# Mutating a nanobody against a TfoX/Sxy family protein

The target is a TfoX/Sxy family protein from Alphaproteobacteria, possibly a single domain of it.

Target sequence: MSLQLARAQAEEIAERIAGLGPVAVTRFFSGAGLVLEGVQFAFVIAGSLYLKVDDETRPQFEAAGAAPFSYSGPKKQVVVTSYYETPASVLEEDDTLTAWAADAFGAARRTQAKKPKRARKPKAAKSS

Starting nanobody sequence: EVQLVESGGGLVQAGGSLRLSCVASGIDISDIWMAWYRQPPGNERDWVATIDSVSTYYADSVKGRFTVSRDNAKNTLYLQMNSLEPEDTATYYCWDFLNDIWGQGTLVTVSS

A model of the two together, with the target as the first chain:
């Protein structure tokens, strides 16, 4: 899969979920990331959309039979349990996809809020 | 516990070079995907470069000037920055995708 295809797929997703806000598309490894308010909540790699999860949202992915992102490392298979593949039924409808993307954005924000100060990602300051 | 510690930042004249280091502990970096991000003063954190198992990728603004690499024996990720410009001024962070862990950052200031 070309990098141009991953970017195009992510841009299509960003347009479908525009109700969530101004989603930006950036480079993410061999694919493309989806970022809202400076926080990445999703990515597209190898034709699949992965959504950020945390302990609050993971059960709905598992109940739908979705698997976490994984890849083959030099020594072992690596499983990234903080991102799950989007269920096909969710991808079929823009309103449903937007709701799951909103949940992913919420999970991404909660994950940042829980991290130790030392590991915490800086955010842009908002005006009053 | 996984920790990432960046170092090598400082003040440098435009056109100069710096090499940043990110020393990892608590995880073997040879198996994981990692990235460099930067946060210019007063701005959001921007992606700079990624390294996965086999490939490296760069933001257009740094392509040809920056090189990411790693030394698995030292468990260290590097960012070699050449031909630095004032627009490269930022705090630079390394990131561990698997654990979603960031370092504390190292400041790079490029003077004109």
């Amino acid at each position: 899969m070309s990098l141009q295809l991953a970017r195009a797929q992510a841009e299509e997703i960003a347009e479908r979920i525009a109700g969530l806000g101004p989603v930006a598309v950036t480079r993410f490894f061999s694919g493309a990331g989806l970022v809202l308010e400076g926080v990445q909540f999703a990515f597209v790699i190898a034709g699949s959309l992965y959504l950020k999860v945390d302990d609050e949202t993971r059960p709905q992915f598992e109940a739908a039979g979705a698997a976490p992102f994984s890849y083959s490392g030099p020594k072992k298979q690596v499983v990234v349990t903080s991102y799950y593949e989007t269920p096909a039924s969710v991808l079929e409808e823009d309103d449903t996809l937007t709701a799951w993307a909103a949940d992913a954005f919420g999970a991404a924000r909660r994950t940042q809020a829980k991290k130790p100060k030392r590991a915490r990602k800086p955010k842009a300051a908002k005006s009053s | 516990e996984v920790q990432l510690v960046e170092s090598g930042g400082g003040l440098v004249q435009a056109g100069g070079s710096l090499r940043l280091s990110c020393v990892a502990s608590g995880i073997d970096i040879s198996d994981i995907w990692m990235a460099w991000y930067r946060q210019p003063p007063g701005n959001e954190r921007d992606w700079v470069a990624t390294i996965d198992s086999v490939s490296t990728y760069y933001a257009d603004s740094v392509k040809g000037r920056f090189t990411v690499s790693r030394d698995n024996a030292k468990n260290t990720l590097y960012l070699q920055m050449n031909s630095l410009e004032p627009e490269d001024t930022a705090t630079y962070y390394c990131w561990d995708f698997l654990n979603d862990i960031w370092g504390q950052g190292t400041l790079v200031t490029v003077s004109s």

Numbering runs sequentially along each chain, without an antibody numbering scheme. All structures and outcomes here are computed, and none has been tested experimentally.

The target's site includes an aromatic patch (F28, F29, F43, F69, Y71, Y83), flanked by R27 and S30 on one side and V78 and V80 on the other. K75 and K76 form a positively charged loop, and K52 and K115 add further charge. Each step mutates the working design, the best nanobody so far.

## Step 1: D28R, D31L and L98F

In the binder's CDR1, D28 forms a salt bridge with target K75, while D31 touches target K75 and K76 and makes a backbone hydrogen bond to Y71. L98, in CDR3, rests on target V78 and V80.

Predicted binding falls far behind that of the working design, and the mutations are discarded. The variant cannot be placed reliably on the target. Replacing acids beside lysines, one with a positive charge, is a plausible cause, although the bulkier F98 may contribute.

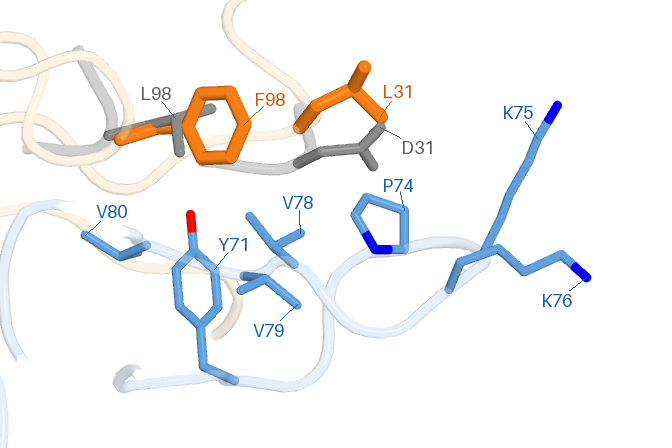
D31L and L98F near target K75, K76, V78 and V80, with old side chains gray, new ones orange and target residues blue. The close-ups each come from a single predicted structure, whose polar contacts are dashed; a bond that most other predictions lack is treated as absent in the text.

## Step 2: D31E

Binder D31, lying against target K75 and K76, is lengthened by one methylene group.

No real effect on affinity is expected, so the working design stands. E31 keeps the backbone bond to target Y71, touches P74 and forms a salt bridge with K76, but leaves K75. The exchange appears roughly even.

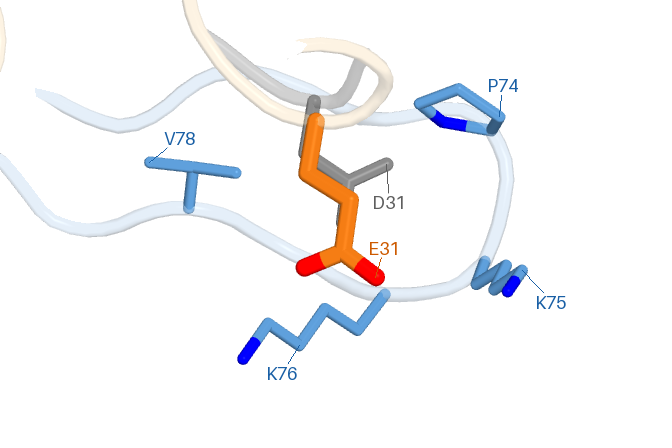
D31E beside target P74, K75 and K76.

## Step 3: W33M and Y57S

W33, in CDR1, lies among target F29, I45, F69 and Y71, with a backbone hydrogen bond to Y71. Y57, in CDR2, covers target L3, R27, F29 and S30.

With both mutations in place, predicted binding drops sharply, and neither is kept. No dependable complex emerges. Removing both rings around target F29 probably sacrifices too much buried surface, though their separate shares are unknown.

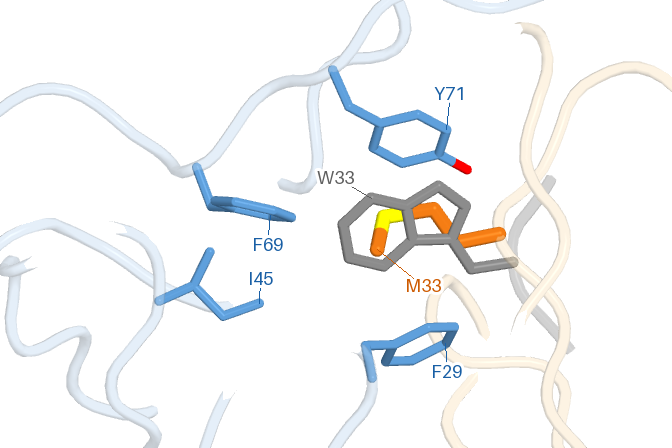
W33M among target F29, I45, F69 and Y71.

## Step 4: D31E, I32F and T50Y

Binder D31 adjoins the target's lysine loop, I32 only grazes target Y71, and T50, in CDR2, touches target F29.

Modelled binding strength is far higher, and this variant becomes the working design. Y50 spreads across target R27, F28 and F29 and hydrogen-bonds to the R27 backbone. F32 reaches target V78, while E31 touches only P74. Binder R45 loses target P122, and Y57 loses L3. Since D31E alone was neutral, the new rings are the likelier source of the gain.

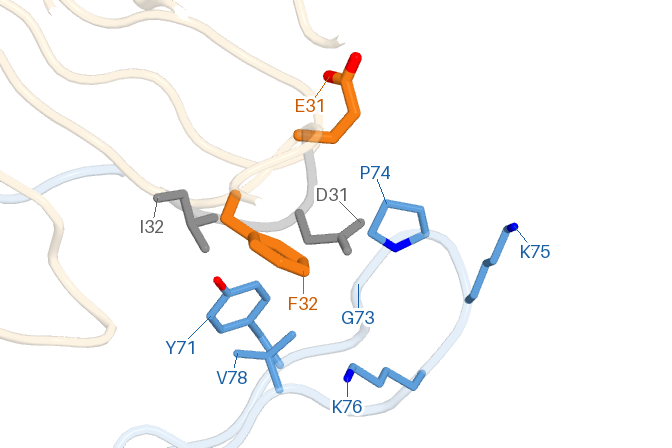
D31E and I32F near target Y71, P74 and V78.

## Step 5: Y57L and L98W

Binder Y57 now lies against target R27, F29 and S30, and L98 against V78 and V80.

Predicted binding trails that of the working design, which is retained. L57 loses target S30. W98 keeps both valines and adds a hydrogen bond to the target V79 backbone. The extra bond does not rescue the pair, perhaps because the indole is awkwardly large here.

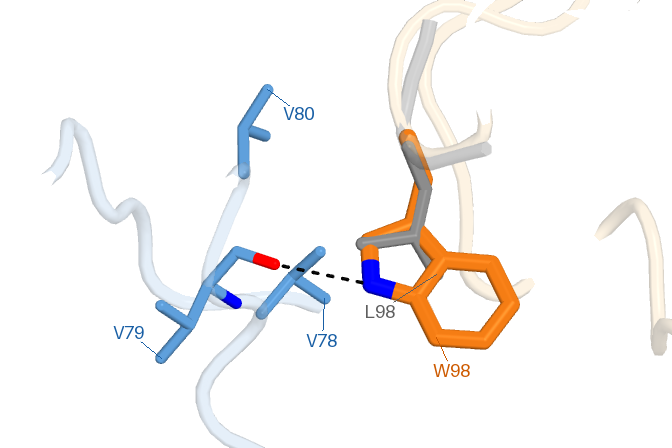
L98W beside target V78, V79 and V80.

## Step 6: F32P and Y50S

Binder F32 touches target V78, while Y50 spans target R27 to F29 and bonds to the R27 backbone.

The expected effect on affinity is negligible, and neither mutation is adopted. P32 has no consistent partner, and S50 keeps only target F29. However, the nanobody repositions, bringing its I29 onto target V78. This rearrangement may offset the lost rings.

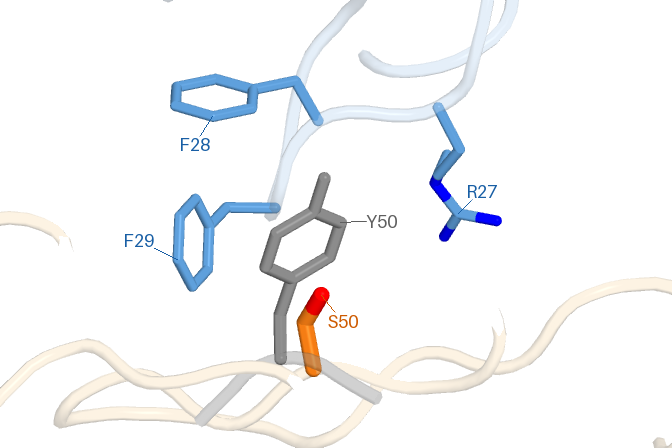
Y50S beside target R27, F28 and F29.

## Step 7: E31D, Y50T and S55G

Binder E31, touching target P74, and Y50, covering R27 to F29, return to their starting identities. S55, in CDR2, has no lasting target contact.

With these mutations in place, predicted binding falls steeply, and they are dropped. D31 regains target Y71, K75 and K76, binder D52 bonds to the target S30 backbone, and Y57 recovers L3. G55 stays unengaged. T50 retains only target F29, a loss that may outweigh those gains.

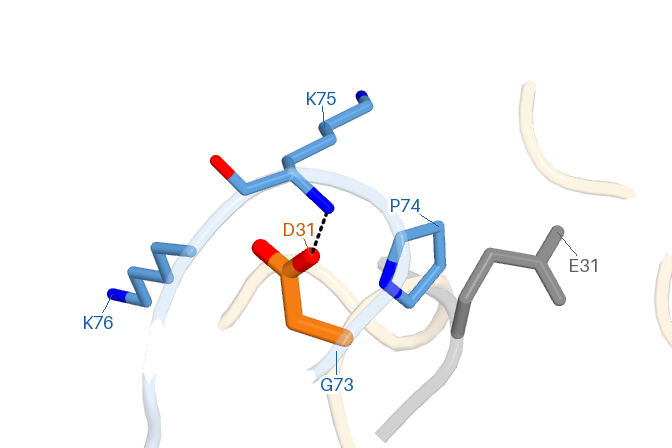
E31D beside target G73, P74, K75 and K76.

## Step 8: Y50W, Y57F and D100W

Binder Y50 and Y57 share target R27 and F29. D100, in CDR3, forms a salt bridge with target K52 and a backbone hydrogen bond to K115.

Computed binding strength is far lower than for the working design, which remains. The variant has no trustworthy binding orientation. Crowding at position 50, lost hydroxyls and the missing acid are all possible causes.

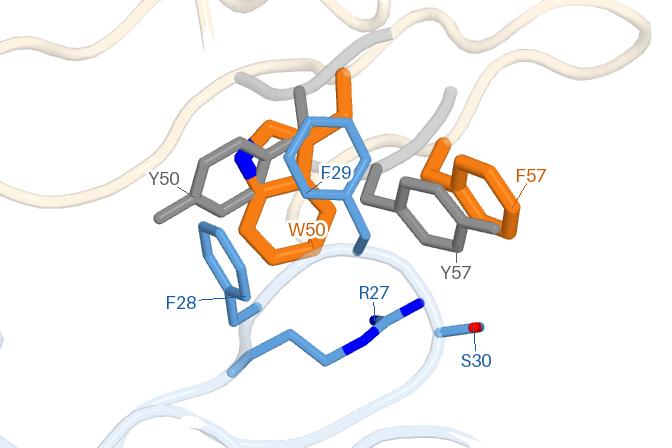
Y50W and Y57F near target R27, F28, F29 and S30.

## Step 9: Y57D

The ring of binder Y57, against target R27, F29 and S30, gives way to a short acid.

Predicted binding lags far behind that of the working design, so tyrosine stays. D57 forms a salt bridge with target R27 but abandons F29 and S30. The nanobody also moves, and its Y50 loses target F28. An ion pair seems a poor substitute for nonpolar contact here.

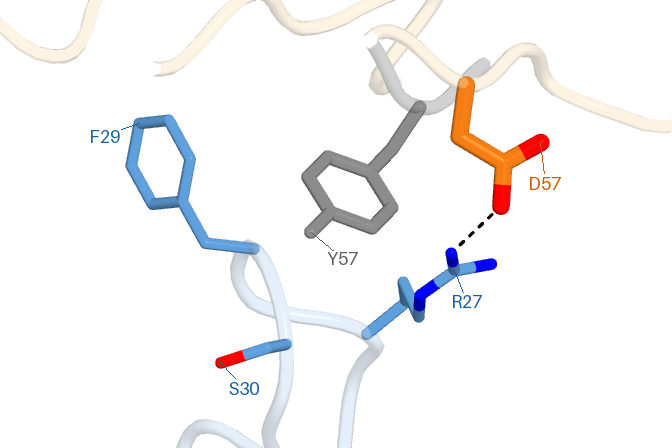
Y57D beside target R27, F29 and S30.

## Step 10: Y50T

Binder Y50, which covers target R27 to F29 and bonds to the R27 backbone, reverts on its own.

The predicted effect on affinity is strongly detrimental, and Y50 is retained. T50 reaches only target F29, although binder Y57 regains L3. This isolates the tyrosine's value and could explain step 7. Serine was tolerated in step 6, but there it came with F32P and a repositioned binder.

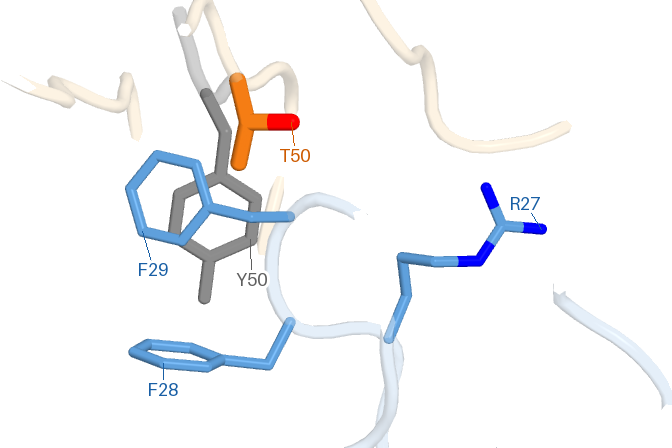
Y50T beside target R27, F28 and F29.

## Step 11: I51Y

Binder I51, in CDR2, only brushes target F29.

With I51Y in place, predicted binding stays level, and the working design is unchanged. Y51 is just as marginal a contact. A ring probably adds little unless it faces the target.

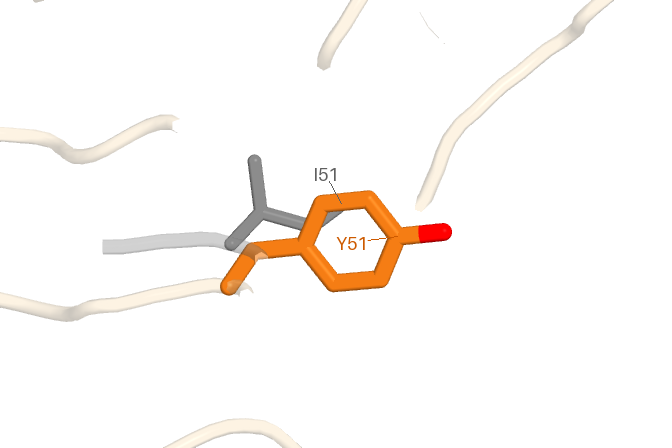
I51Y, with no target residue close enough to be drawn.

## Step 12: S30E and D52E

Binder S30, in CDR1, skims target P74, and binder D52, in CDR2, skims target F29.

Modelled binding strength is higher, making this the new working design. E30 touches target P74 and forms a salt bridge with K75. E52 rests on target F29 and hydrogen-bonds to both the backbone and side chain of target S30. Glutamate's reach plausibly helps at both positions, but neither mutation is tested alone.

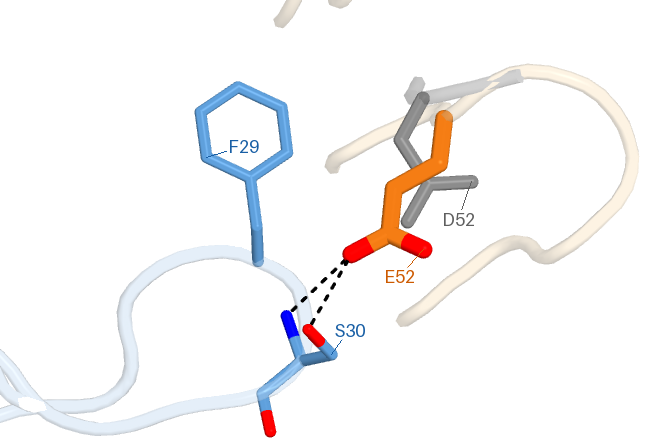
D52E beside target F29 and S30.

## Step 13: S53D and F97L

S53, in CDR2, hydrogen-bonds to the target S72 backbone. F97, in CDR3, nestles among target F28, F29, F43, F69, V80 and Y83.

Predicted binding is weaker than for the working design, and both mutations are discarded. D53 finds no regular partner, and binder E30 loses target P74. L97 keeps target F28, F69 and V80 but loses the rest. Leucine probably underfills this aromatic pocket, though S53D may share the cost.

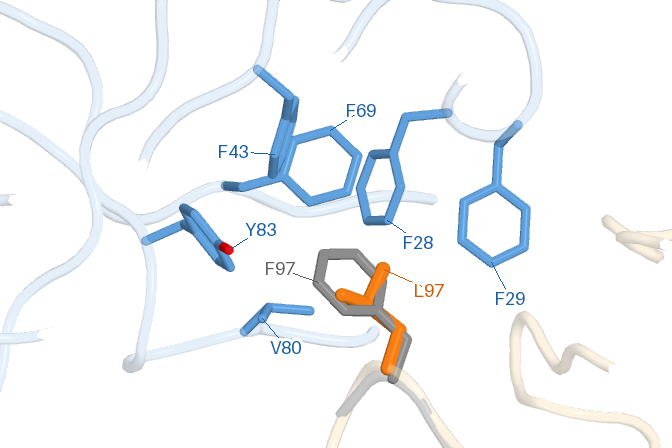
F97L among target F28, F29, F43, F69, V80 and Y83.

## Step 14: M34R, Y50L and I51F

Binder M34, in CDR1, and I51 make only glancing contact with target F29. Y50 covers target R27 to F29.

The expected effect on affinity is severely detrimental, so the working design stands. R34 and F51 remain peripheral, and L50 keeps the coverage without the R27 backbone bond. Binder W33 and S53 lose their bonds to target Y71 and S72, while Q3 gains R118. Position 34 usually points into a nanobody's core, so arginine there may also distort the loops.

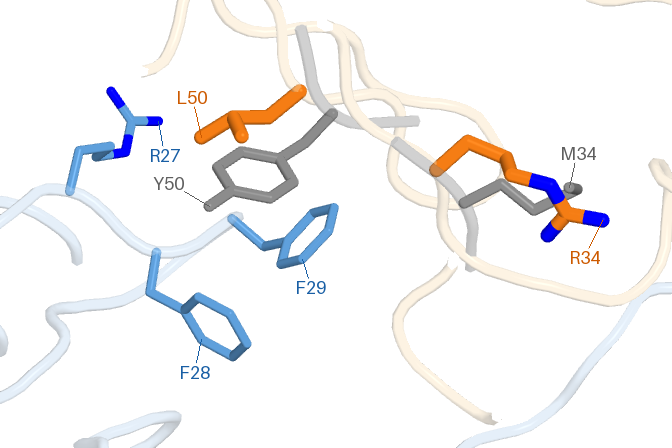
Y50L and M34R, shown with target R27, F28 and F29.

## Step 15: Y50S and Y57F

Binder Y50 lies over target R27, F28 and F29, and Y57 over R27, F29 and S30.

With this pair in place, predicted binding falls, and neither mutation is kept. S50 holds only target F29, and F57 holds F29 and S30. Both thus release target R27, a likely reason for the decline.

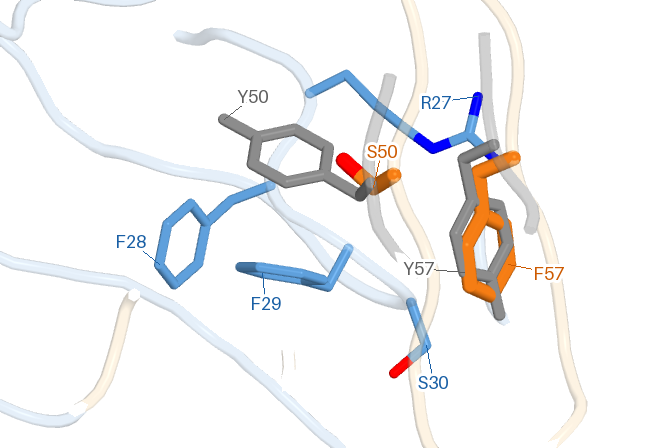
Y57F and Y50S near target R27, F28, F29 and S30.

## Step 16: M34Q, Y57L and D100E

Binder M34 grazes target F29, Y57 touches R27, F29 and S30, and D100 forms salt bridges with K52 and K115.

Computed binding strength is level with the working design, which is retained. Q34 stays marginal, and L57 touches target L3 and F29. E100 keeps the K52 bridge and a backbone bond to K115, while binder S53 loses its bond to target S72. Leucine's apparent tolerance at position 57 casts suspicion on L98W in step 5.

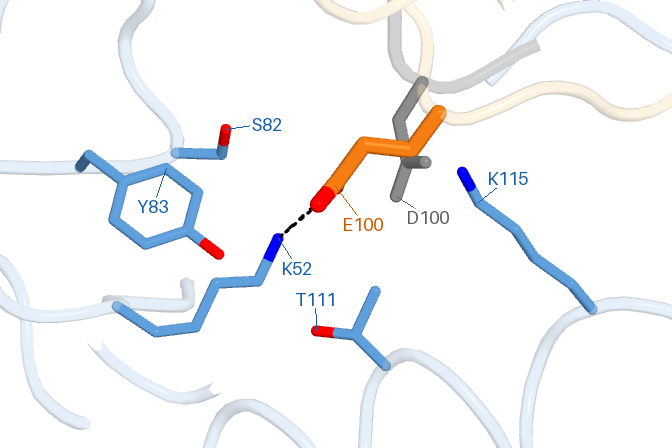
D100E near target K52, Y83 and K115.

## Step 17: L98A

Binder L98, resting on target V78 and V80, is trimmed to a methyl group.

Predicted binding surpasses that of the working design, and L98A is carried forward. A98 only skims target Y71 and V78 to V80. However, binder E31 gains target G73 and a bond to the K76 backbone, and F32 gains K76. Binder E30, S53 and Y57 lose target P74, S72 and R27, respectively. Less bulk may let CDR1 settle against the lysine loop, consistent with the poor showing of variants carrying F98 or W98.

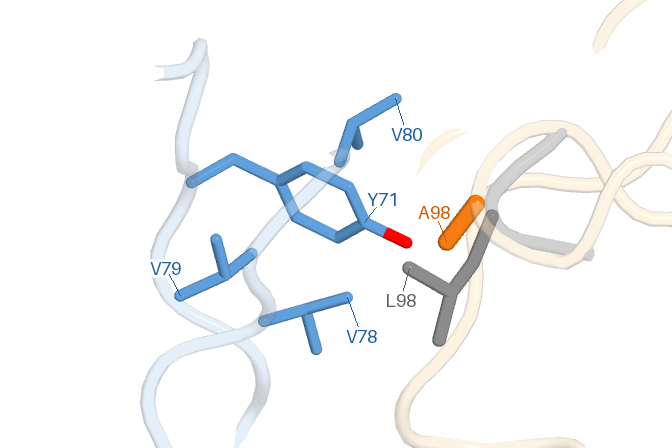
L98A beside target Y71, V78, V79 and V80.

## Step 18: F32Y and D100E

Binder F32 lies against target K76 and V78, and D100 pairs with target K115.

No appreciable effect on affinity is expected, and neither mutation is adopted. Y32 keeps both contacts and hydrogen-bonds to target K76. E100 switches to target K52 and bonds to S82, while binder Y57 regains R27. The new polar bonds may merely replace bonds to water.

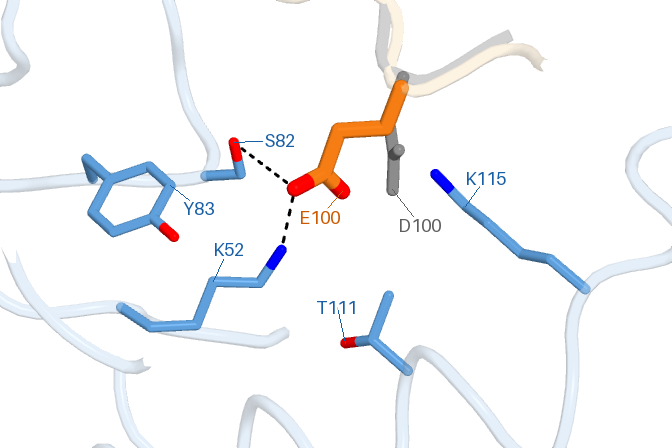
D100E near target K52, S82 and K115.

## Step 19: F32H and Y57V

Binder F32 touches target K76 and V78, and Y57 now touches L3, F29 and S30.

With both mutations in place, predicted binding holds steady, and the working design stays. H32 keeps only target V78, V57 touches only R27, and binder W33 loses target I45. The contacts do not explain why these losses cost so little.

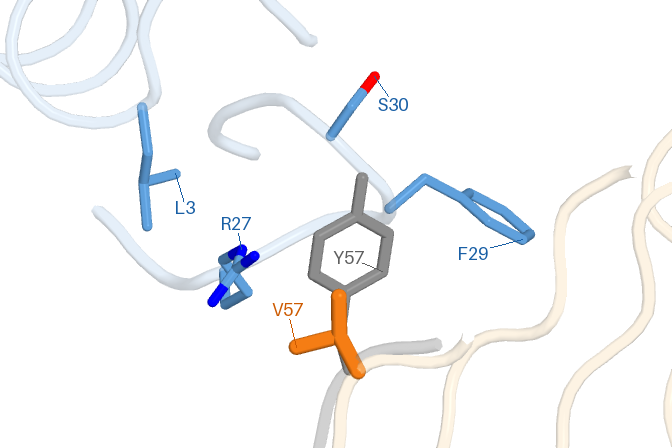
Y57V near target L3, R27, F29 and S30.

## The final design

The best design overall comes from step 17 and carries S30E, D31E, I32F, T50Y, D52E and L98A. Its interface is modelled with confidence, and its predicted binding is far stronger than at the start.

Final sequence: EVQLVESGGGLVQAGGSLRLSCVASGIDIEEFWMAWYRQPPGNERDWVAYIESVSTYYADSVKGRFTVSRDNAKNTLYLQMNSLEPEDTATYYCWDFANDIWGQGTLVTVSS

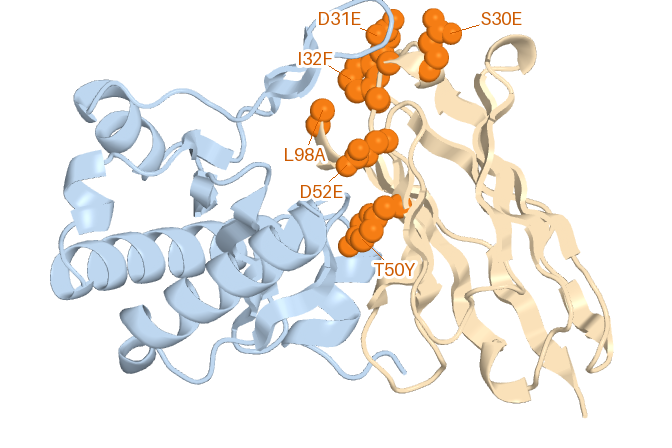
The final complex, with the target pale blue, the binder pale orange and side chains that differ from the start as orange spheres.

## What this target wants from a binder

The predictions favor aromatic side chains around target F28 and F29, supplied by binder W33, Y50, W95 and F97. Evidence is clearest for Y50, although its bond to the target R27 backbone is absent from the final model. W33 and F97 were changed only alongside other residues, and W95 was never varied.

Around this core, the models favor acids: binder E30 and E31 at the target's K75–K76 loop, E52 at target S30, and an acid at position 100 near target K52 or K115. Position 98 does best with small alanine. Position 32 appears permissive, and position 57 accepts leucine or valine in some combinations.

The predictions argue against aspartate at 57, threonine at 50 and, less directly, bulk at 98 or stripping the acids from CDR1. Additional salt bridges and hydrogen bonds appear most useful when the aromatic core stays intact.